Interviewer: What surface does this antibody Fv cover on its target, a histidine kinase or possibly one domain of it?
The target sequence: MMKVGDAMVKDIVTVDYRTPIREVCRIMGEKRIGSVLITREGKPYGIFTERDLVSKVLLEGNLDDEVGKYTSSPLITVSPDYSLREAAKIMADMKIKRLVVIENDEVIGIFTASDLAKAIAKAPLDF
The starting Fv: VH: EVQLVESGGGLIQPGGSLRLSCAASGLTSDNYLMSWVRQAPGKGLEWVSVLINSEGTNYAGSVKGRFTISRDNSKNTLYLQMNSLRAEDTAVYYCARLDFITRRSVWGQGTTVTVSS VL: DIQMTQSPSSLSASVGDRVTITCRASQSVSSWLNWYQQKPGKAPKLLIYAASKLESGVPSRFSGSGSGTDFTLTISSLQPEDFATYYCQQTFNTPSLTFGPGTKVDIK

A model of the two together, with the target as the first chain:
């Protein structure tokens, strides 16, 4: 049975909550990603997305503000041992498209609705 | 300091509706989850509903379809709309906040709902 | 939902005794477990968060330990004011923040 740990993205991009939004935007552009994980004192703090940039920063802030000021909703966490079915239920119930995967109190990956779809396409017998 | 104050409890007949309110003060970040927890007389704590930043919601099976959690950000107030009330919904209802960074929780003092003929 | 159990369901002990209460989760919750004390007629009071971190203002005789599925609350020397019911709560799977059924502590 495939688990979240088998299908998650392990190469996560993180920034400290005090990082200027200008720098976060540079990182997102260079790496061609739509979100970054925000940490505070090395621990998960939040997520900053392209939607936060468009809907919050460009309307009422500036690029020199700390990214932590504009982070969105609490991180939803799972262990790598969660089944794909359990992960799908969480995303549906909480109306979210990504989960932060934690093991031994460390972030080890991110699992997205896209990752779920890819995993189902590769191994439909495990769903 | 975060403070939570519940209100709106009372006596209601079975089948009735009631809306609970939870006024919050002292909020410092959006990295939190709001919830309703209830405790029937002489029983343990039972999780009822959660709301994450006004979008994600979930409910205990015993109340799903009858209760709705919502939030008015302009008033910094959390609501629990309770419809089709039953005798087994009789409880003290607590509003609670969980900080996902520290995992600390803050609780209100509770409001009592009694569902009786 | 993650099922939470507690043991024992109740106990009686003398002032000065060491008291141990256990909590078990049906699947791993990492270190994301809270302990609460509740006295009759009062709201639950947070004692321990993140399995082992003592909440401000809570006496040092309270301690928590464990990770994964098995957790322990310890009161090193029971005091008269520790008469209460104690609950664990997993704070890992946020769509359903389930509680243990509680452990009632009576002081002889």
């Amino acid at each position: 049975m495939m688990k979240v740990g088998d299908a998650m993205v392990k190469d996560i991009v993180t920034v400290d909550y005090r990082t200027p939004i200008r720098e976060v935007c540079r990182i997102m552009g260079e790496k061609r990603i739509g979100s970054v994980l925000i940490t505070r004192e090395g621990k998960p703090y939040g997520i900053f997305t392209e939607r936060d940039l468009v809907s919050k920063v460009l309307l009422e802030g500036n690029l020199d503000d700390e990214v932590g000021k504009y982070t969105s909703s609490p991180l939803i966490t799972v262990s790598p041992d969660y089944s794909l079915r359990e992960a799908a239920k969480i995303m549906a119930d909480m109306k979210i498209k990504r989960l932060v995967v934690i093991e031994n109190d460390e972030v080890i990956g991110i699992f997205t609705a896209s990752d779920l779809a890819k995993a189902i396409a590769k191994a439909p017998l495990d769903f | 300091e975060v403070q939570l104050v519940e209100s709106g409890g009372g006596l209601i007949q079975p089948g009735g509706s009631l809306r609970l309110s939870c006024a919050a003060s002292g909020l410092t970040s959006d990295n939190y989850l709001m919830s309703w927890v209830r405790q029937a007389p002489g029983k343990g704590l039972e999780w009822v509903s959660v709301l994450i930043n006004s979008e994600g919601t979930n409910y205990a099976g015993s109340v799903k379809g009858r209760f709705t959690i919502s939030r008015d950000n302009s008033k910094n107030t959390l609501y629990l709309q309770m419809n089709s009330l039953r005798a087994e919904d009789t409880a003290v209802y607590y509003c609670a906040r969980l900080d996902f960074i520290t995992r600390r929780s803050v609780w209100g003092q509770g409001t009592t709902v009694t569902v009786s003929s | 939902d993650i099922q939470m159990t507690q043991s024992p369901s109740s106990l009686s002990a003398s002032v000065g005794d060491r008291v141990t209460i256990t909590c078990r989760a049906s699947q791993s919750v990492s270190s994301w477990l809270n302990w609460y004390q509740q006295k009759p007629g009062k709201a639950p009071k947070l004692l321990i968060y993140a399995a082992s971190k003592l909440e401000s203002g809570v006496p040092s005789r309270f301690s928590g330990s464990g990770s994964g599925t098995d957790f322990t609350l310890t009161i090193s020397s029971l005091q008269p004011e520790d008469f209460a019911t104690y609950y664990c709560q997993q704070t890992f799977n946020t769509p359903s923040l389930t509680f243990g059924p509680g452990t009632k502590v009576d002081i002889k």

Designer: A patch of loops and strands with a helical edge, mixing hydrophobic and charged side chains. All structures and binding effects here are predictions from modelled interfaces, not measurements. Numbering is sequential along each chain; H: and L: mark the antibody's heavy and light chains, and unprefixed residues are the target's.

Interviewer: Does L:S30K, in CDR-L1, damage the interface?

Designer: No, predicted binding benefits greatly. The serine hydrogen-bonds to Asp105. The lysine instead forms a salt bridge with Glu86, bonds to the Asp81 backbone and rests against Asp81 and Tyr82. Its reach and positive charge seem to outweigh a nearby like charge, Lys3. This mutant becomes the current lead.

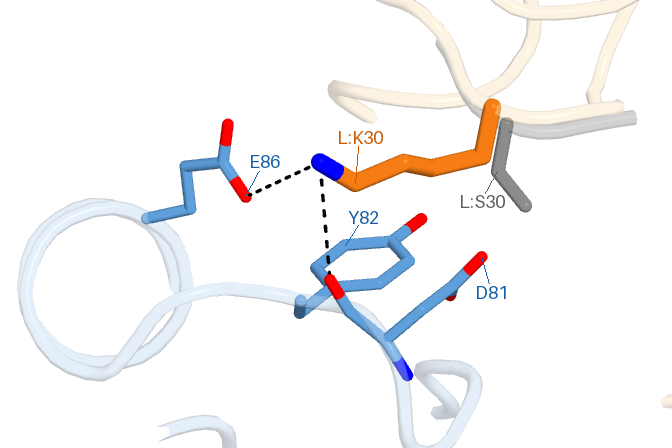
L:S30K near Asp81, Tyr82 and Glu86, with the old binder overlaid on the new pose, the old side chain gray, the new orange and target residues blue. Dashes in these pictures mark polar contacts in a single prediction; the text counts only contacts that most of the models share.

Interviewer: Describe the binding consequence of H:D30I/I101V or two.

Designer: Steep decline, as predicted. H:Asp30 in CDR-H1 has no steady contact, while H:Ile101 in CDR-H3 touches Pro44, Ile102 and Asp105. The mutant has no reliable pose, so I can't tell whether losing the charge or trimming the isoleucine matters more.

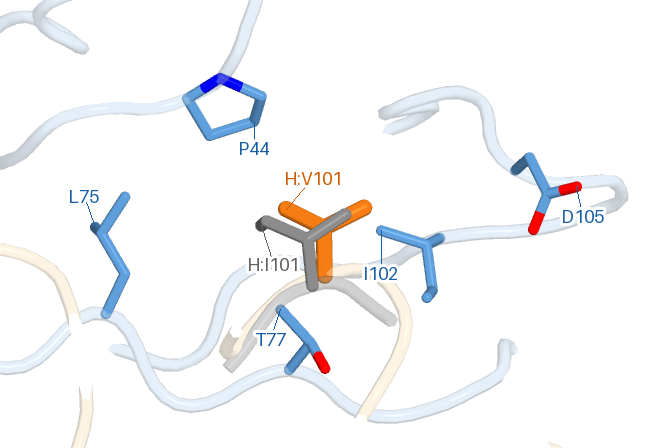
H:I101V among Pro44, Ile102 and Asp105.

Interviewer: I wonder whether L:K53R/T94Q makes a weaker binder.

Designer: Not weaker; stronger, in fact, by prediction. In CDR-L2, arginine keeps the lysine's salt bridge with Asp105. In CDR-L3, the threonine only grazes Met94, whereas the longer glutamine lies against Ile76 and hydrogen-bonds to the Thr77 backbone. That bond may explain the gain, though neither mutation is tested alone. Both carry forward.

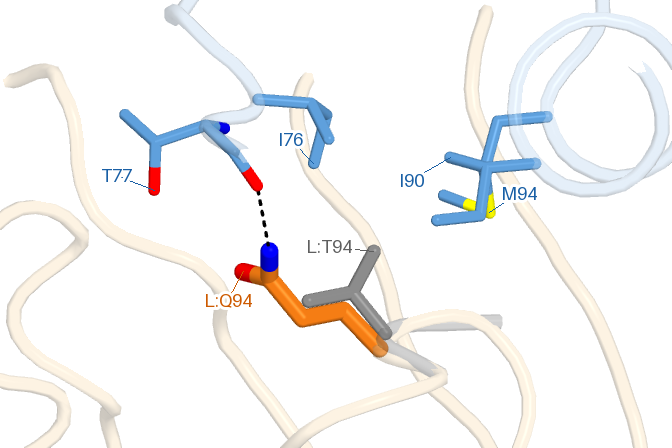
L:T94Q beside Ile76, Thr77 and Met94.

Interviewer: Does H:Y32F/I52M with L:R53N harm the interface?

Designer: Yes, binding likely suffers badly. H:32 makes no steady contact either way. In CDR-H2, methionine keeps the isoleucine's contacts with Pro74, Ile76 and Met94 and adds Leu75 and Ile96. But the short, neutral L:Asn53 gives up the Asp105 salt bridge, my main suspect among the three changes.

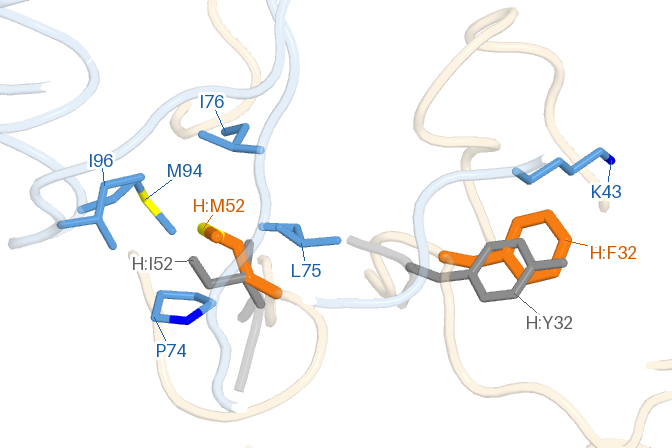
H:I52M and H:Y32F, with Pro74, Leu75, Ile76, Met94 and Ile96.

Interviewer: Your brief verdict on H:S29T/G56N?

Designer: A predicted improvement. H:29 loses a faint touch on Tyr45. In CDR-H2, the glycine barely reaches Met94, but asparagine supplies an amide that bonds to the backbones of Met94 and Lys95, and it contacts Ile96. L:Gln94 also gains a bond to Thr77. The added hydrogen bonds plausibly help, and the pair joins the current lead.

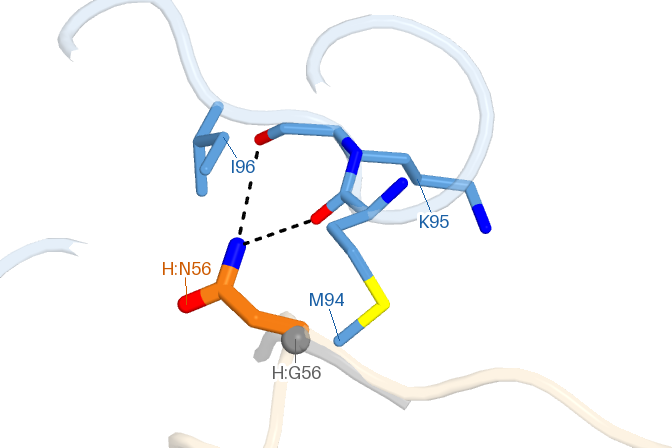
H:G56N next to Met94, Lys95 and Ile96.

Interviewer: Is H:I52V/E55D/I101V a weaker binder?

Designer: Not weaker, just about equivalent in the model. Each side chain shortens but keeps its character. H:Val52 retains Ile76 and Met94 and adds Pro74; H:Val101 retains Pro44 and Asp105 and adds Ile102. H:55 still skims Met94 and Lys95. The current lead stays. Valine's acceptability here casts suspicion on H:D30I in the earlier pair, although the background differs.

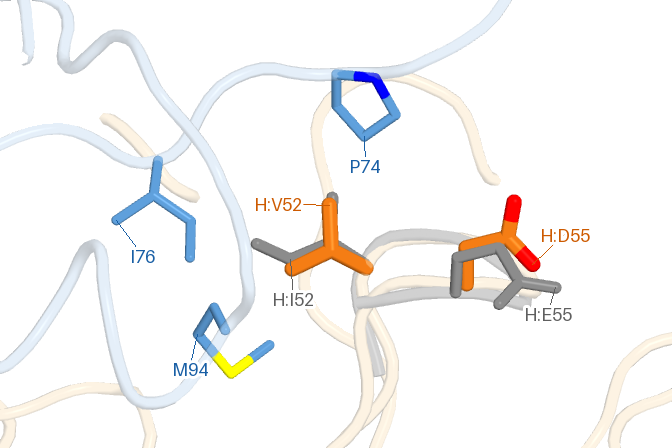
H:I52V and H:E55D, with Pro74, Ile76 and Met94.

Interviewer: Would H:I52W/R103H with L:F92I hurt the interface?

Designer: Yes, binding likely suffers. H:Arg103 in CDR-H3 hydrogen-bonds to Thr77 and Tyr82; the shorter histidine hardly reaches Thr77. L:Phe92 in CDR-L3 lies against Tyr82 and Glu86 and bonds to Tyr82 through its backbone; isoleucine only brushes Tyr82. H:Trp52 gains a bond to the Met94 backbone but leaves Ile76. The pose shifts and H:Asn56 loses its backbone bonds, so the blame may be shared.

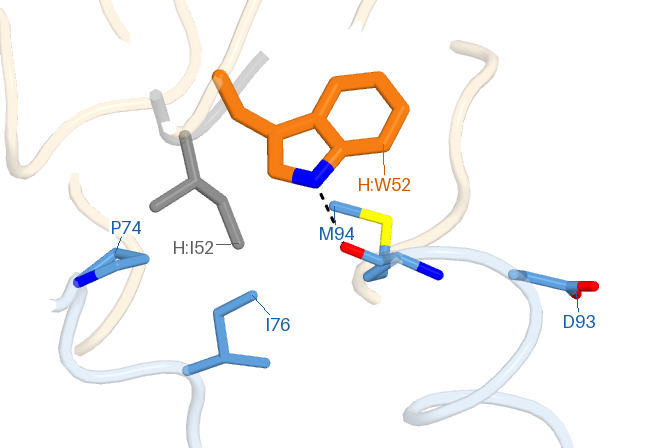
H:I52W near Pro74, Ile76 and Met94.

Interviewer: Sum up the effect of H:E55L.

Designer: A large predicted decline, with no dependable pose. The glutamate has only glancing contact with Met94 and Lys95, so contacts don't explain it. Since aspartate was tolerated, this CDR-H2 position may need an acidic, water-loving side chain.

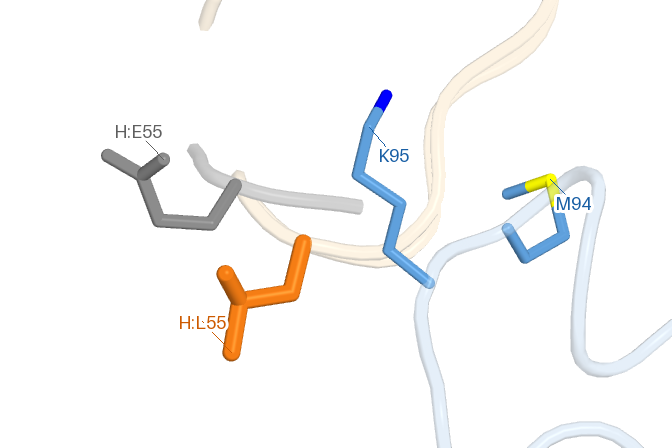
H:E55L overlaid on the current lead's pose, near Met94 and Lys95.

Interviewer: Does H:D30T/E55H/T102V weaken the binder?

Designer: Yes, it is expected to be far weaker. The original residues only skim the target: H:Asp30 at Tyr45, H:Glu55 at Met94 and Lys95, and H:Thr102 at Asp105. No convincing pose emerges. Removing two acids fits the earlier setbacks at H:30 and H:55, but H:102 also loses its hydroxyl.

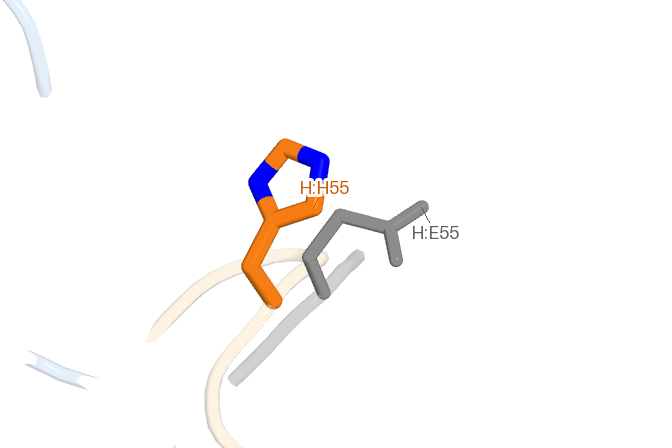
H:E55H overlaid on the current lead's pose, with no target residue close enough to draw.

Interviewer: Does H:I52Y alone damage the interface?

Designer: No, binding likely holds about level. Isoleucine contacts Ile76 and Met94. Tyrosine leaves Met94, lies along Pro74, Leu75 and Ile76, and bonds to the Leu75 backbone, while H:Asn53 gains a bond to the Ser72 backbone. Extra contacts need not mean a net gain, and the current lead keeps isoleucine.

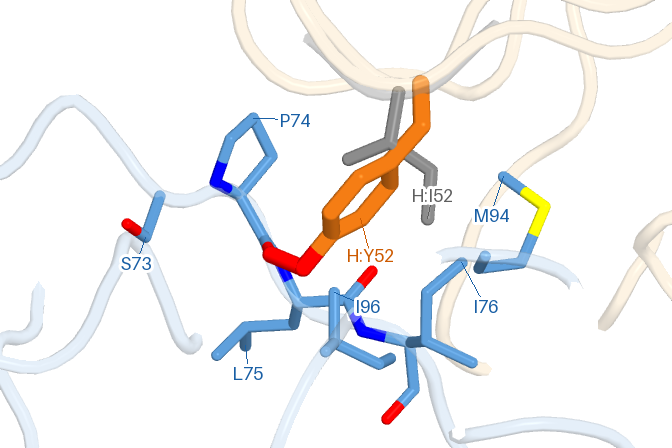
H:I52Y beside Pro74, Leu75, Ile76 and Met94.

Interviewer: In short, what comes of H:N31G/F100W with L:P95V?

Designer: Improvement, the model says. H:Phe100 in CDR-H3 contacts Pro74 and Ile76. The larger tryptophan spreads over Pro44, Tyr45, Gly46, Pro74, Leu75, Thr77 and Val100, keeping the bond from its own backbone to Thr77. It also takes over the Pro44 backbone bond from H:Asn31, whose replacement by glycine may make room.

H:Asp30 now forms a salt bridge with Arg40 and bonds to Tyr45. L:95 trades Ile90 and Asp93 for Ile76, keeping Met94, while CDR-H2 loses contacts with Met94. All three mutations carry forward together.

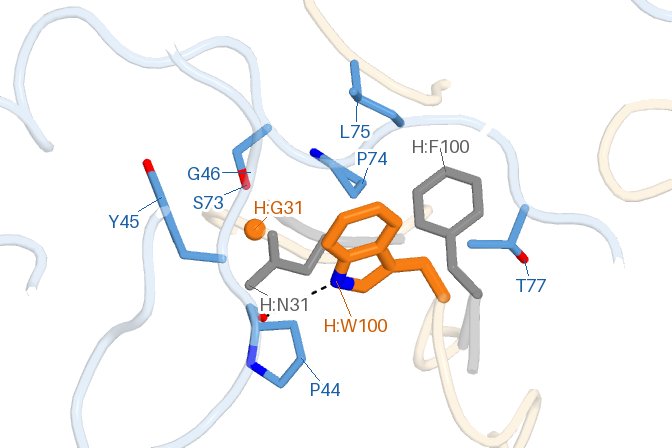
H:F100W and H:N31G, with Pro44, Tyr45, Gly46, Pro74, Leu75 and Thr77.

Interviewer: Might H:T28D/W100F be a weaker binder?

Designer: Yes, weaker by prediction. H:28 goes from grazing Arg40 to forming a salt bridge with it. But phenylalanine lacks the indole NH, and H:100 loses the Pro44 backbone bond along with Gly46 and Val100. H:Asn53 also loses a bond to Pro74. The new charge pair apparently can't repay the smaller ring.

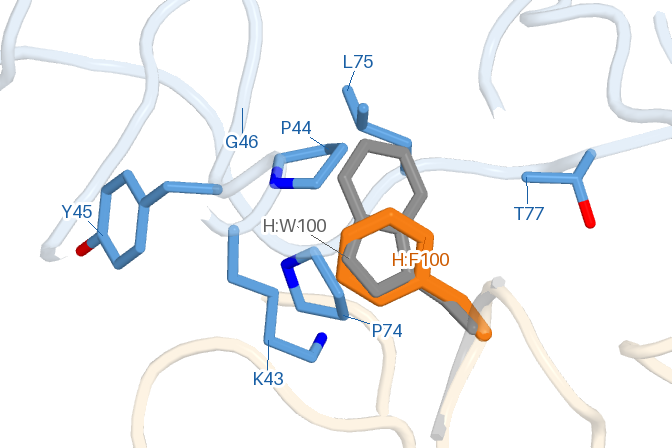
H:W100F among Pro44, Tyr45, Gly46, Pro74 and Leu75.

Interviewer: Is L:K30S/Q94F harmful to the interface?

Designer: Yes, predicted binding suffers greatly. Serine bonds to Asp81 but loses the Glu86 salt bridge and the Tyr82 contact. Phenylalanine rests on Ile76, yet its ring cannot replace glutamine's hydrogen bonds to Thr77. Both losses probably count.

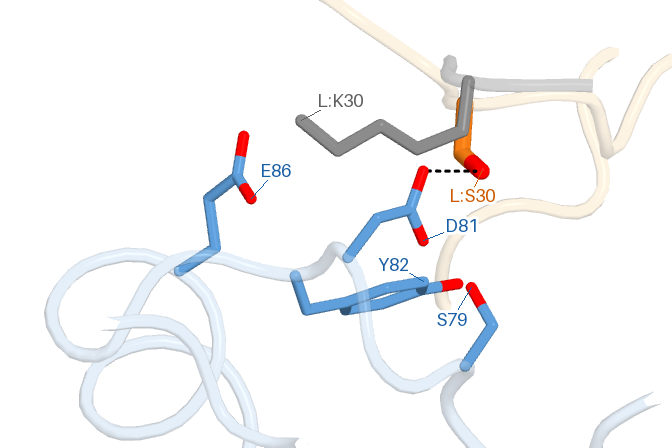
L:K30S near Asp81, Tyr82 and Glu86.

Interviewer: Briefly, the consequence of H:L33V/N53E/R103N?

Designer: A sharp predicted decline. In the current lead, H:Leu33 rests on Pro74, H:Asn53 bonds to that proline's backbone, and H:Arg103 bonds to Thr77 and Tyr82. Two side chains shorten, and glutamate cannot donate a hydrogen bond as asparagine does. Without a trustworthy pose, I can't separate the causes.

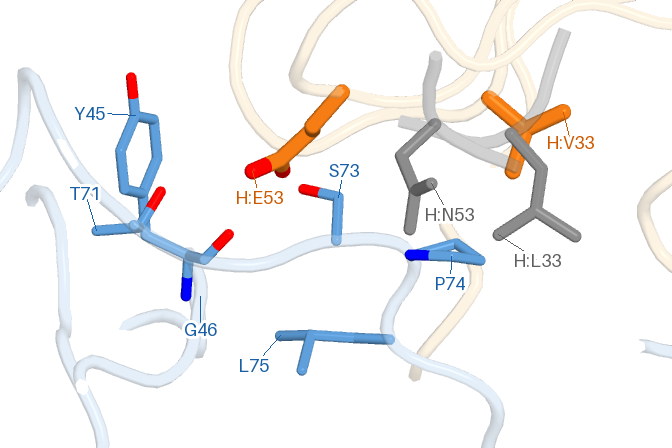
H:N53E and H:L33V, with Ser73, Pro74 and Leu75.

Interviewer: And is H:L33D/R103D weaker?

Designer: Yes, much weaker in the prediction, again with no settled pose. One aspartate puts a charge where leucine meets the nonpolar Pro74 ring. The other replaces the long hydrogen-bond donor serving Thr77 and Tyr82 with a short acceptor. Every mutant lacking H:Arg103 fares poorly, though each has other changes too.

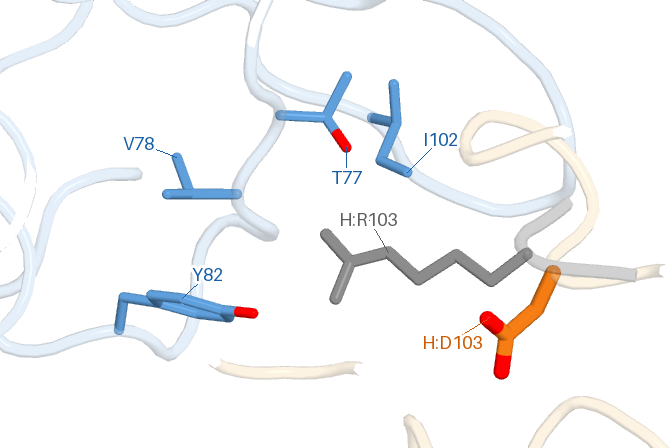
H:R103D overlaid on the current lead's pose, near Thr77, Val78, Tyr82 and Ile102.

Interviewer: Does L:K30S/V95L damage the interface?

Designer: Yes, binding likely suffers. Leucine keeps valine's contacts with Ile76 and Met94 and adds Ile90. But serine merely brushes Ser79 and Asp81, forfeiting the Glu86 salt bridge, and H:Trp100 and H:Arg103 each lose a bond to Thr77. Given the lysine's large benefit alone, its removal is the likelier cause.

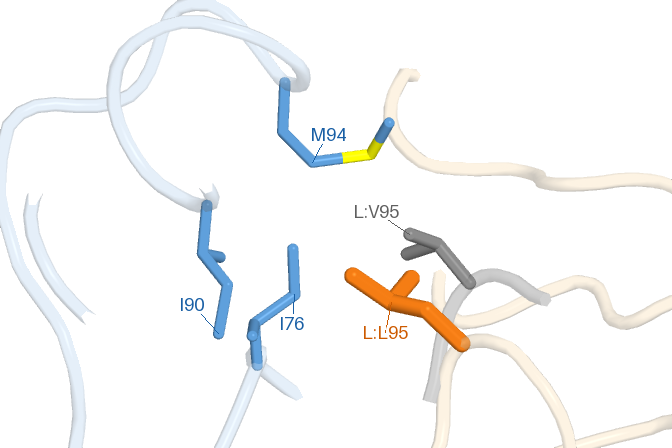
L:V95L beside Ile76, Ile90 and Met94.

Interviewer: Which design comes out best overall?

Designer: The one carrying H:S29T/N31G/G56N/F100W and L:S30K/K53R/T94Q/P95V. It has a confidently modelled interface and is predicted to bind far better than the start.
Its sequence: VH: EVQLVESGGGLIQPGGSLRLSCAASGLTTDGYLMSWVRQAPGKGLEWVSVLINSENTNYAGSVKGRFTISRDNSKNTLYLQMNSLRAEDTAVYYCARLDWITRRSVWGQGTTVTVSS VL: DIQMTQSPSSLSASVGDRVTITCRASQSVKSWLNWYQQKPGKAPKLLIYAASRLESGVPSRFSGSGSGTDFTLTISSLQPEDFATYYCQQTFNQVSLTFGPGTKVDIK

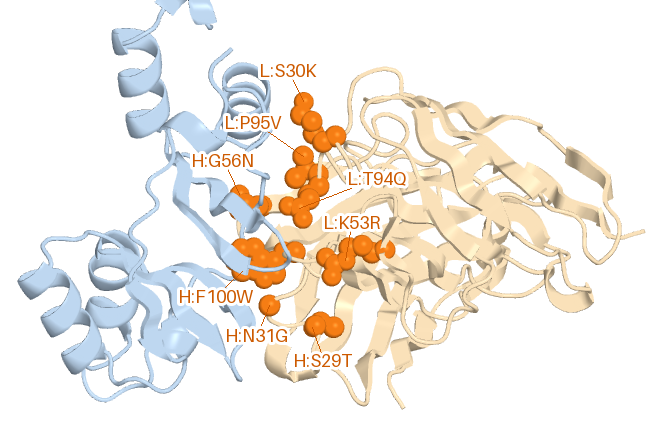
The final complex, target pale blue and binder pale orange, with side chains that differ from the start as orange spheres.

Interviewer: So what does this target want from a binder?

Designer: The predictions favor a large aromatic donor, tryptophan, at H:100, spanning the Pro44 strand and the Pro74 loop. Long polar side chains, H:Arg103 and L:Gln94, hydrogen-bond to Thr77, and H:Asn53 bonds to the Pro74 backbone. Aromatic L:Trp32 and L:Phe92 cover Tyr82. Hydrophobic contact comes from H:33, H:52, H:101 and L:95, with H:52 accepting valine or tyrosine as well as isoleucine.

Around these, they favor matched charges: L:Lys30 for Glu86, which has the clearest support, a basic L:53 for Asp105, and H:Asp30 for Arg40. They disfavor removing those charges, shrinking H:100 or H:103, and replacing the acid at H:55, however little it touches. Much of this rests on combined mutations, so individual contributions remain inferences.